Biochemist: This site asks two things of a binder at once. The target is a four helix bundle protein, and the surface to be covered mixes greasy, aromatic patches with a stretch rich in acids and a few basic residues nearby. A binder has to bury the first without stranding charge against the second. Everything we say here about structure and binding is computed; nothing has been measured. These are the sequences we start from.

Target: MTKTERTKFIDTLEVWVKECESFYKAFKKDFSKRPDAVEELIYRCLQVVAISEYLYSAQFIDVKKYLEIADRLEKIGVTKSQRNYFAEKINKIK

Starting binder: MARKILDELYEAYEEFKEALSKKDLDEAAKLFKEQQKKAFELRRIFHTDPNATEEDKKELKDIQDAFLLALIEFFKKNPKNALELLQKLRPFG

Biochemist: The first variant carries four mutations: K61Q and D65Q on helix 3, P79L on helix 4 and L89P in the loop near the C-terminus. Will the target be bound less tightly after them?

Structural biologist: Yes, far less tightly, by prediction, so the starting design remains the reference. In it, the binder's D65 makes a backbone and a side-chain hydrogen bond to the target's Y43 and packs on F86. Q65 loses all of that and rests on K89 instead. L89 packs on the target's W16, and P89 touches nothing steadily. L79 does gain Y54 and F60, while K61 had little contact to lose. A plausible reason is the lost polar pairing with Y43, but four mutations came together, so none can be blamed alone.

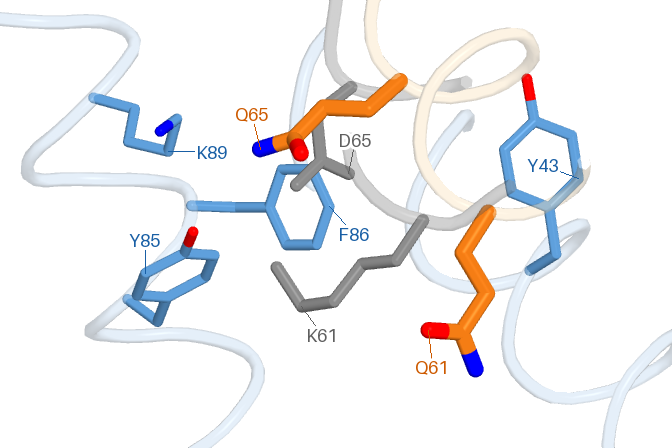
Close-up of K61Q and D65Q near the target's Y43, Y85, F86 and K89, with old side chains gray, new ones orange and the target's residues blue. Here and below, any dashes link polar atoms that lie close in one sampled model; the text goes by what most predictions agree on, which may be fewer bonds.

Biochemist: Next is a single mutation on helix 4, A82T, where the alanine packs on the target's F9. Does it improve binding?

Structural biologist: Yes, the prediction is better, and T82 is carried forward. The contacts hardly explain it, since T82 packs on F9 just as A82 does. Threonine is larger, so it may simply fill the space beside that ring more fully, but that is an inference.

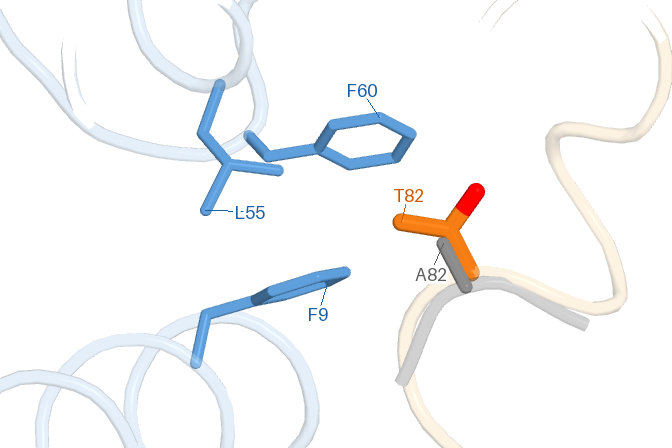
Close-up of A82T near the target's F9, L55 and F60.

Biochemist: Now helix 2. F40 is an aromatic residue lying against the target's D36, A37 and E40. Were the binder to carry F40R, how would it fare against the best design so far?

Structural biologist: Likely on par with it, so F40 stays. R40 gives up D36 and A37 but forms a salt bridge with the target's E40. It also sits close to the target's R44, a like charge. Attraction to one and repulsion from the other may roughly cancel.

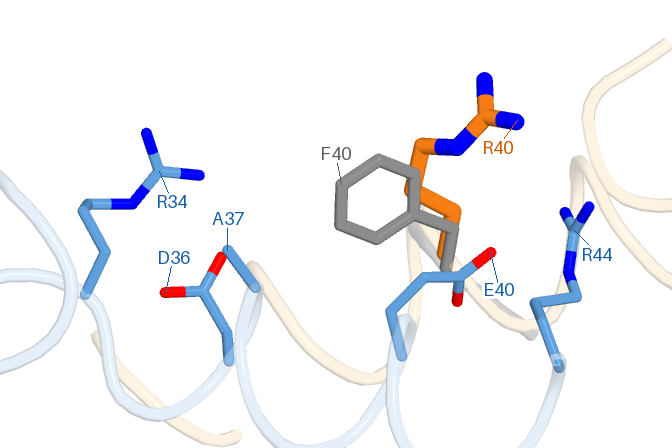
Close-up of F40R near the target's R34, D36, A37, E40 and R44.

Biochemist: The next variant combines K61H and L71M on helix 3 with P91A and F92N in the C-terminal loop. Will the target be bound less tightly?

Structural biologist: Yes, less tightly, as modelled, and none of the four is kept. In the best design so far, P91 packs on the target's W16 and makes a backbone hydrogen bond to R44, while F92 packs on E19, C20, F23 and R44. A91 and N92 keep none of this. M71 gains packing on I51, and H61 stays marginal. Small or polar side chains probably cover this greasy patch poorly, though the set doesn't separate position 91 from 92.

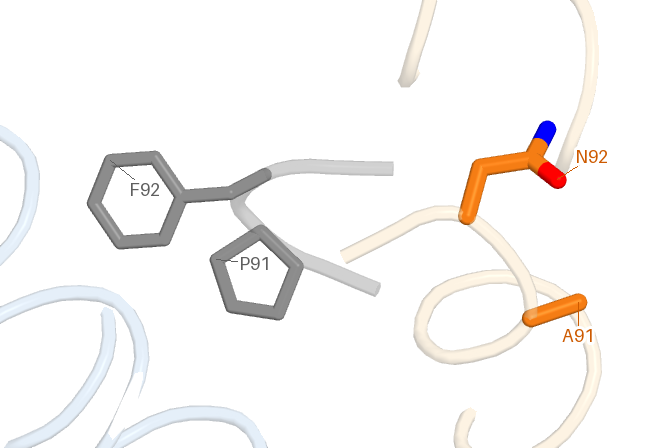
Close-up of P91A and F92N, with the old binder laid onto the new pose; no target residue is close enough to be drawn.

Biochemist: Staying on helix 3, consider L68I, L71M, I72V and K77R together. Does this set improve binding to the target?

Structural biologist: No, it is predicted to make binding worse, and the set is dropped. I68 exchanges the target's I51 for Y43 while keeping Q47 and F86. V72 loses A50 and I51, keeps Y54 and I90, and picks up I93. M71 gains I51, and position 77 matters little to the contacts either way. Valine is smaller than isoleucine and may fill the pocket less well, but the variant doesn't isolate that.

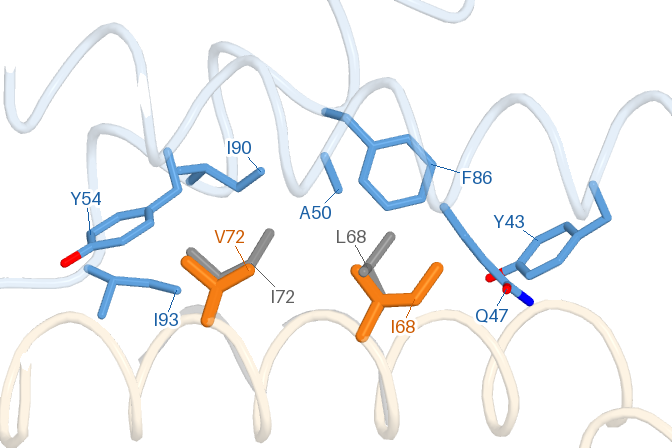
Close-up of L68I and I72V near the target's Y43, Q47, A50, Y54, F86, I90 and I93.

Biochemist: Position 72 can be tested alone, then, in the other direction. How would the binder fare with I72F, an aromatic ring in place of the isoleucine that packs on the target's A50, I51, Y54 and I90?

Structural biologist: Likely worse than the best design so far, so I72 stays. F72 packs on the same four residues, so its own contacts don't show the cost. Nearby, though, Q36 loses its hydrogen bond to the target's Q47, and L68 loses I51. The ring is probably too bulky for this spot.

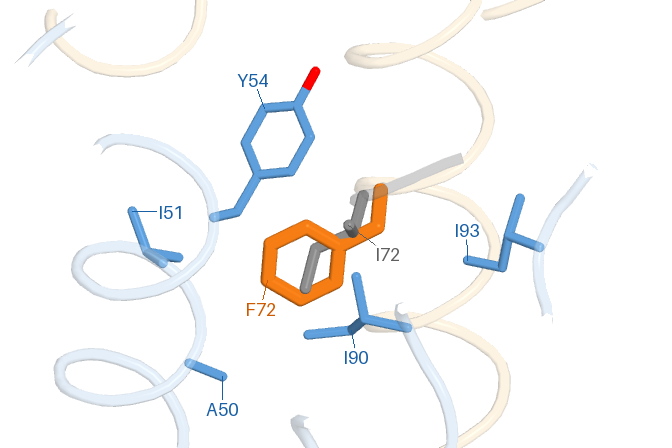
Close-up of I72F near the target's A50, I51, Y54, I90 and I93.

Biochemist: Back to position 65, this time by itself: D65R. Will the target be bound less tightly with arginine there?

Structural biologist: Yes, less tightly, by prediction, and D65 is retained. Both hydrogen bonds to the target's Y43 vanish. R65 still packs on F86 and adds Y85, so it isn't short of contact. The likelier problem is that this long, positively charged side chain doesn't replace the aspartate's pairing with the tyrosine.

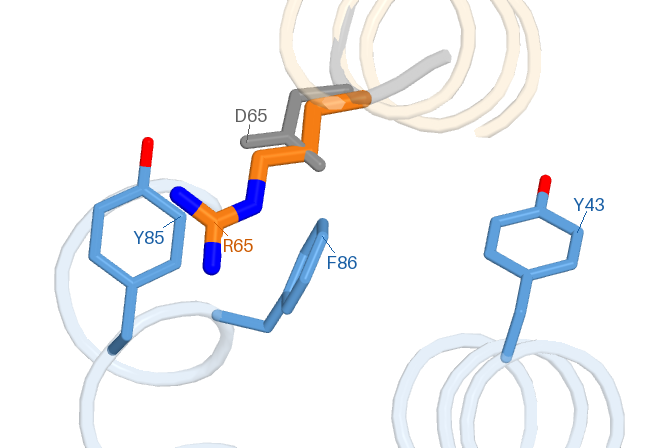
Close-up of D65R near the target's Y43, Y85 and F86.

Biochemist: In the C-terminal loop, R90 packs on the target's V15 and forms a salt bridge with E19. Does R90K, which keeps the positive charge, improve binding?

Structural biologist: No, it is expected to be roughly neutral, and R90 stays. K90 loses both contacts and only grazes W16. Since the prediction barely moves, the salt bridge with E19 was probably worth little to begin with.

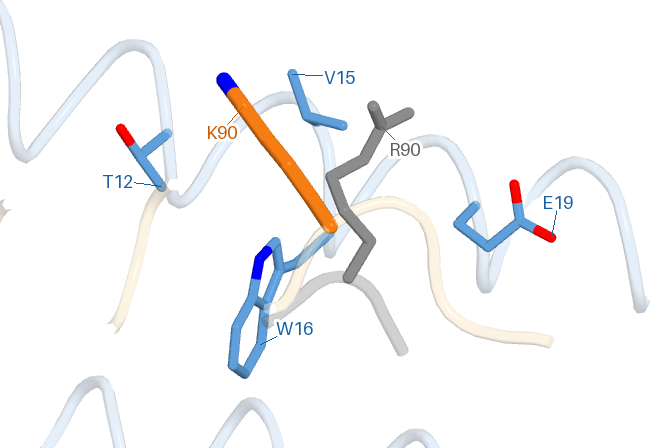
Close-up of R90K near the target's T12, V15, W16 and E19.

Biochemist: The next variant spreads over three regions: F40N and H47K on helix 2, L86V on helix 4 and P91D in the loop. How would it fare against the best design so far?

Structural biologist: Likely worse, so all four are set aside. N40 keeps only the target's E40, now with a hydrogen bond. K47 gains a salt bridge with D36 but sits near R34, another positive charge. V86 trades L55 for T12 and keeps F9 and W16. D91 loses both the packing on W16 and the backbone hydrogen bond to R44. An acid suits the greasy side of W16 poorly, which makes P91D a suspect, not a proven cause.

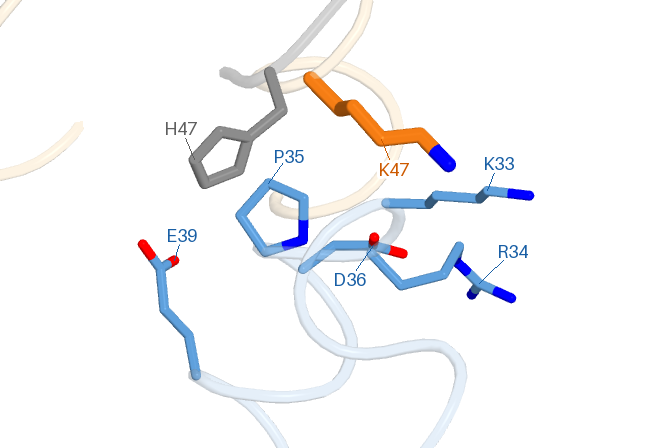
Close-up of H47K near the target's K33, R34, P35, D36 and E39.

Biochemist: Consider the acidic stretch more directly. This variant has Q36T, R43L and R44E on helix 2, plus P91Y in the loop. Will the target be bound less tightly?

Structural biologist: Yes, far less tightly, as computed, and nothing is carried forward. The binder's R43 packs on the target's D36, E39 and E40 and forms a salt bridge with E40; L43 keeps only packing on the two glutamates. The binder's R44 packs on D36, whereas E44 barely reaches it. T36 does keep the hydrogen bond to Q47, but Y91 loses W16 and the bond to R44. Removing positive charge beside these acids is a reasonable explanation, shared with the loss at position 91.

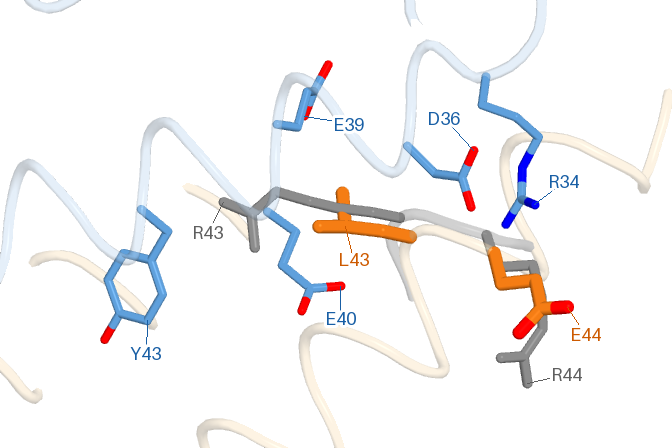
Close-up of R43L and R44E near the target's R34, D36, E39, E40 and Y43.

Biochemist: Now a set from four regions: A2I on helix 1, Q36N on helix 2, L69F on helix 3 and P91I in the loop. Does it improve binding?

Structural biologist: Yes, the prediction is better, and all four mutations are carried forward. F69 keeps the target's F86 and K89 and adds I90 and I93. I91 keeps W16 and the backbone hydrogen bond to R44 while also packing on R44 and V48. N36 retains the bond to Q47 and adds a backbone one to R44. I2 touches nothing steadily. More greasy surface at 69 and 91 fits the gain, but the credit can't be divided.

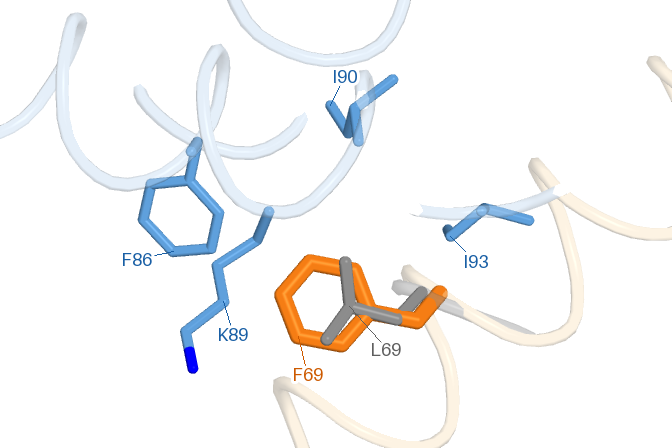
Close-up of L69F near the target's F86, K89, I90 and I93.

Biochemist: With N36 now in place, how would N36Y fare, putting a large aromatic side chain there?

Structural biologist: Likely worse than the best design so far, so N36 stays. Y36 keeps a hydrogen bond to the target's Q47 and packs on it, but the backbone hydrogen bond to R44 is gone. The bulkier side chain may prevent the backbone from coming close enough.

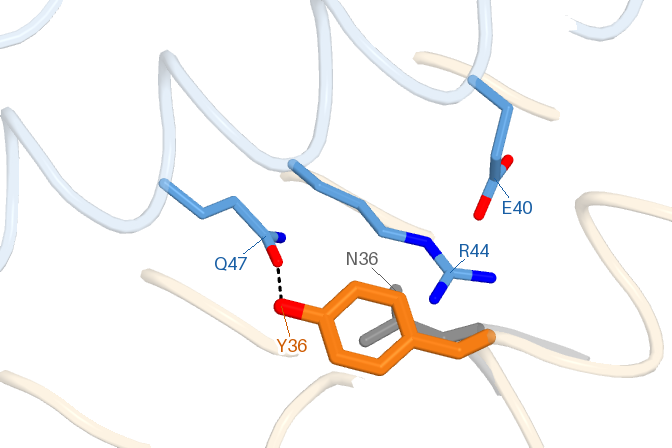
Close-up of N36Y near the target's E40, R44 and Q47.

Biochemist: Another combination: F40S on helix 2, D65N and E73K on helix 3, and L86V on helix 4. Will the target be bound less tightly?

Structural biologist: No, more tightly, by prediction, and all four are carried forward. S40 barely touches the target. N65 keeps both hydrogen bonds to Y43 and the packing on F86, as a polar side chain of similar size might. K73 still packs on I93, and V86 trades L55 for T12 while keeping F9 and W16. These contacts don't show where the gain comes from, and no single mutation earns it.

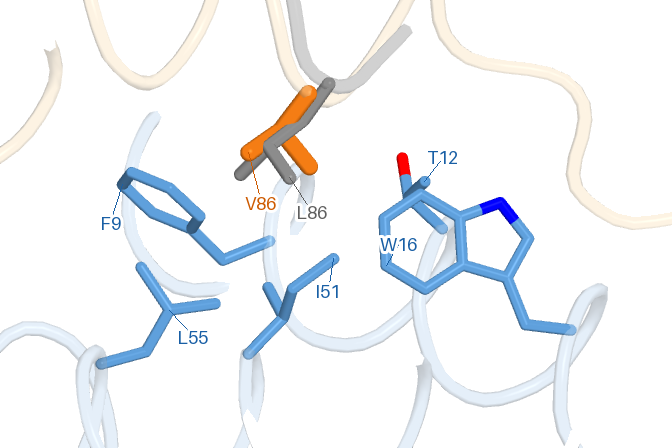
Close-up of L86V near the target's F9, T12, W16, I51 and L55.

Biochemist: F92 packs on the target's E19, C20, F23 and R44. Does F92W, a still larger aromatic, improve binding?

Structural biologist: No, it is predicted to be roughly neutral, so F92 stays. W92 keeps all four contacts and adds L41. Phenylalanine probably already supplies most of what an aromatic ring can offer here.

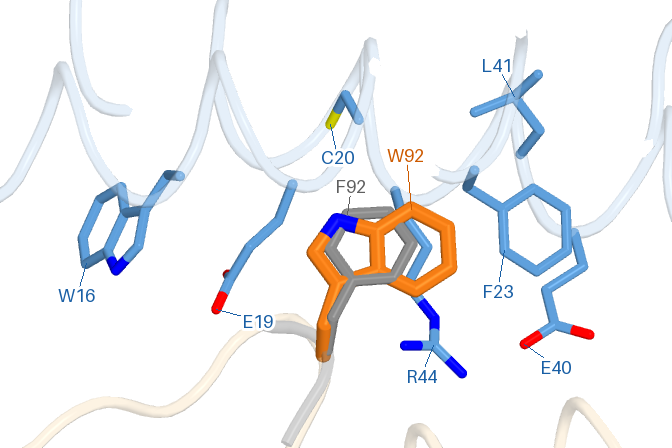
Close-up of F92W near the target's W16, E19, C20, F23, E40, L41 and R44.

Biochemist: What about trimming that loop? This variant has I91V and F92G there, with Q35E and A39S on helix 2. How would it fare?

Structural biologist: Likely far worse than the best design so far, and it is dropped. G92 has no side chain to cover C20 and F23, and keeps only a backbone hydrogen bond to the target's R44. V91 holds W16 and V48 but loses its own bond to R44. Positions 35 and 39 have little or no contact before or after. The lost ring is the likeliest cause, though I91V is not excluded.

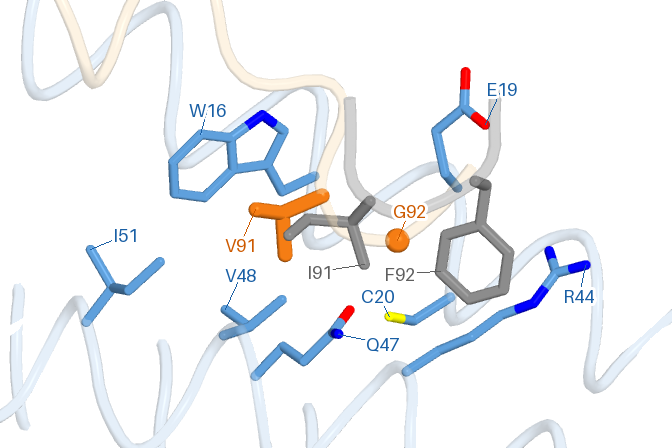
Close-up of I91V and F92G near the target's W16, E19, C20, R44, Q47, V48 and I51.

Biochemist: T82 now packs on the target's F9 and F60. If T82V swaps its hydroxyl for a methyl group, will the target be bound less tightly?

Structural biologist: No, about equally tightly, as modelled, and T82 stays. V82 packs on the same two rings. The two side chains are similar in size, so size probably matters more here than the hydroxyl.

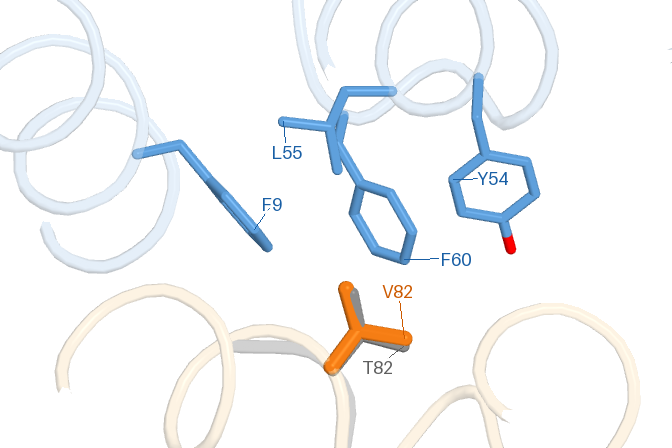
Close-up of T82V near the target's F9, Y54, L55 and F60.

Biochemist: One more combination: H47F on helix 2, F69L on helix 3, V86Q on helix 4 and F92K in the loop. Does it improve binding?

Structural biologist: No, it is predicted to make binding far worse, so the best design so far is unchanged. F47 keeps the target's P35 but loses D36. L69 keeps K89 and loses F86, I90 and I93. Q86 loses W16, and K92 barely touches E19 and R44. Greasy cover is lost at three places, which probably matters, though their shares can't be separated.

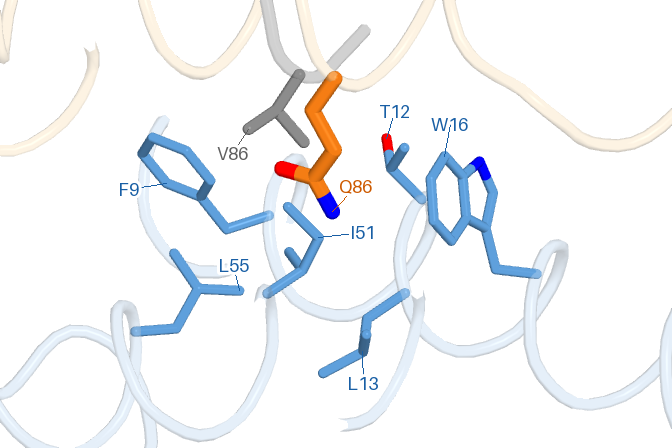
Close-up of V86Q near the target's F9, T12, L13, W16, I51 and L55.

Biochemist: Which design does that leave, and what does this target want from a binder?

Structural biologist: The best design carries A2I, Q36N, F40S, D65N, L69F, E73K, A82T, L86V and P91I, and is predicted to bind far better than the start.

Final binder: MIRKILDELYEAYEEFKEALSKKDLDEAAKLFKEQNKKASELRRIFHTDPNATEEDKKELKDIQNAFLFALIKFFKKNPKNTLELVQKLRIFG

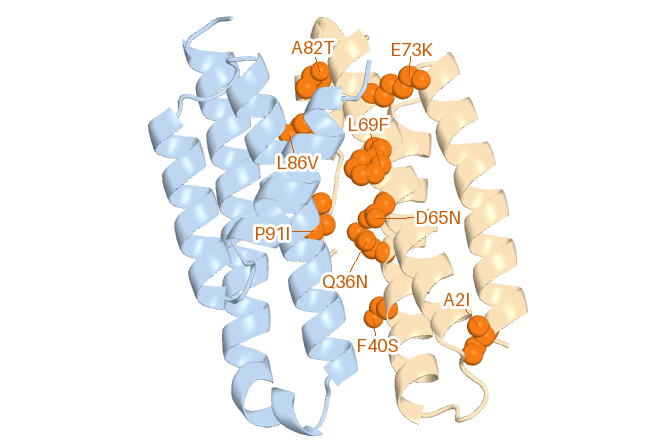
The whole final complex, target pale blue and binder pale orange, with the side chains that differ from the start as orange spheres.

Structural biologist: The predictions favor greasy cover along helices 3 and 4 and in the C-terminal loop. Position 72 wants isoleucine: phenylalanine alone is worse, and valine appears only in a losing set. Position 69 seems to prefer phenylalanine, and position 86 a greasy side chain over glutamine, both judged from combinations. Position 82 favors threonine or valine over alanine. In the loop, 92 wants a large aromatic, while 91 does best with isoleucine; avoid small, polar or charged replacements there, with the caution that those losses came in sets.

Polar positions need more exact matches. At 65, aspartate or asparagine can pair with the target's Y43, and arginine should be avoided. At 36, a compact polar side chain such as asparagine serves Q47 and R44, and tyrosine does not. Arginine at 43 and 44 suits the target's acids, and histidine at 47 looks worth keeping, though these too were tested only in sets. Position 40 is forgiving, so effort is better spent elsewhere.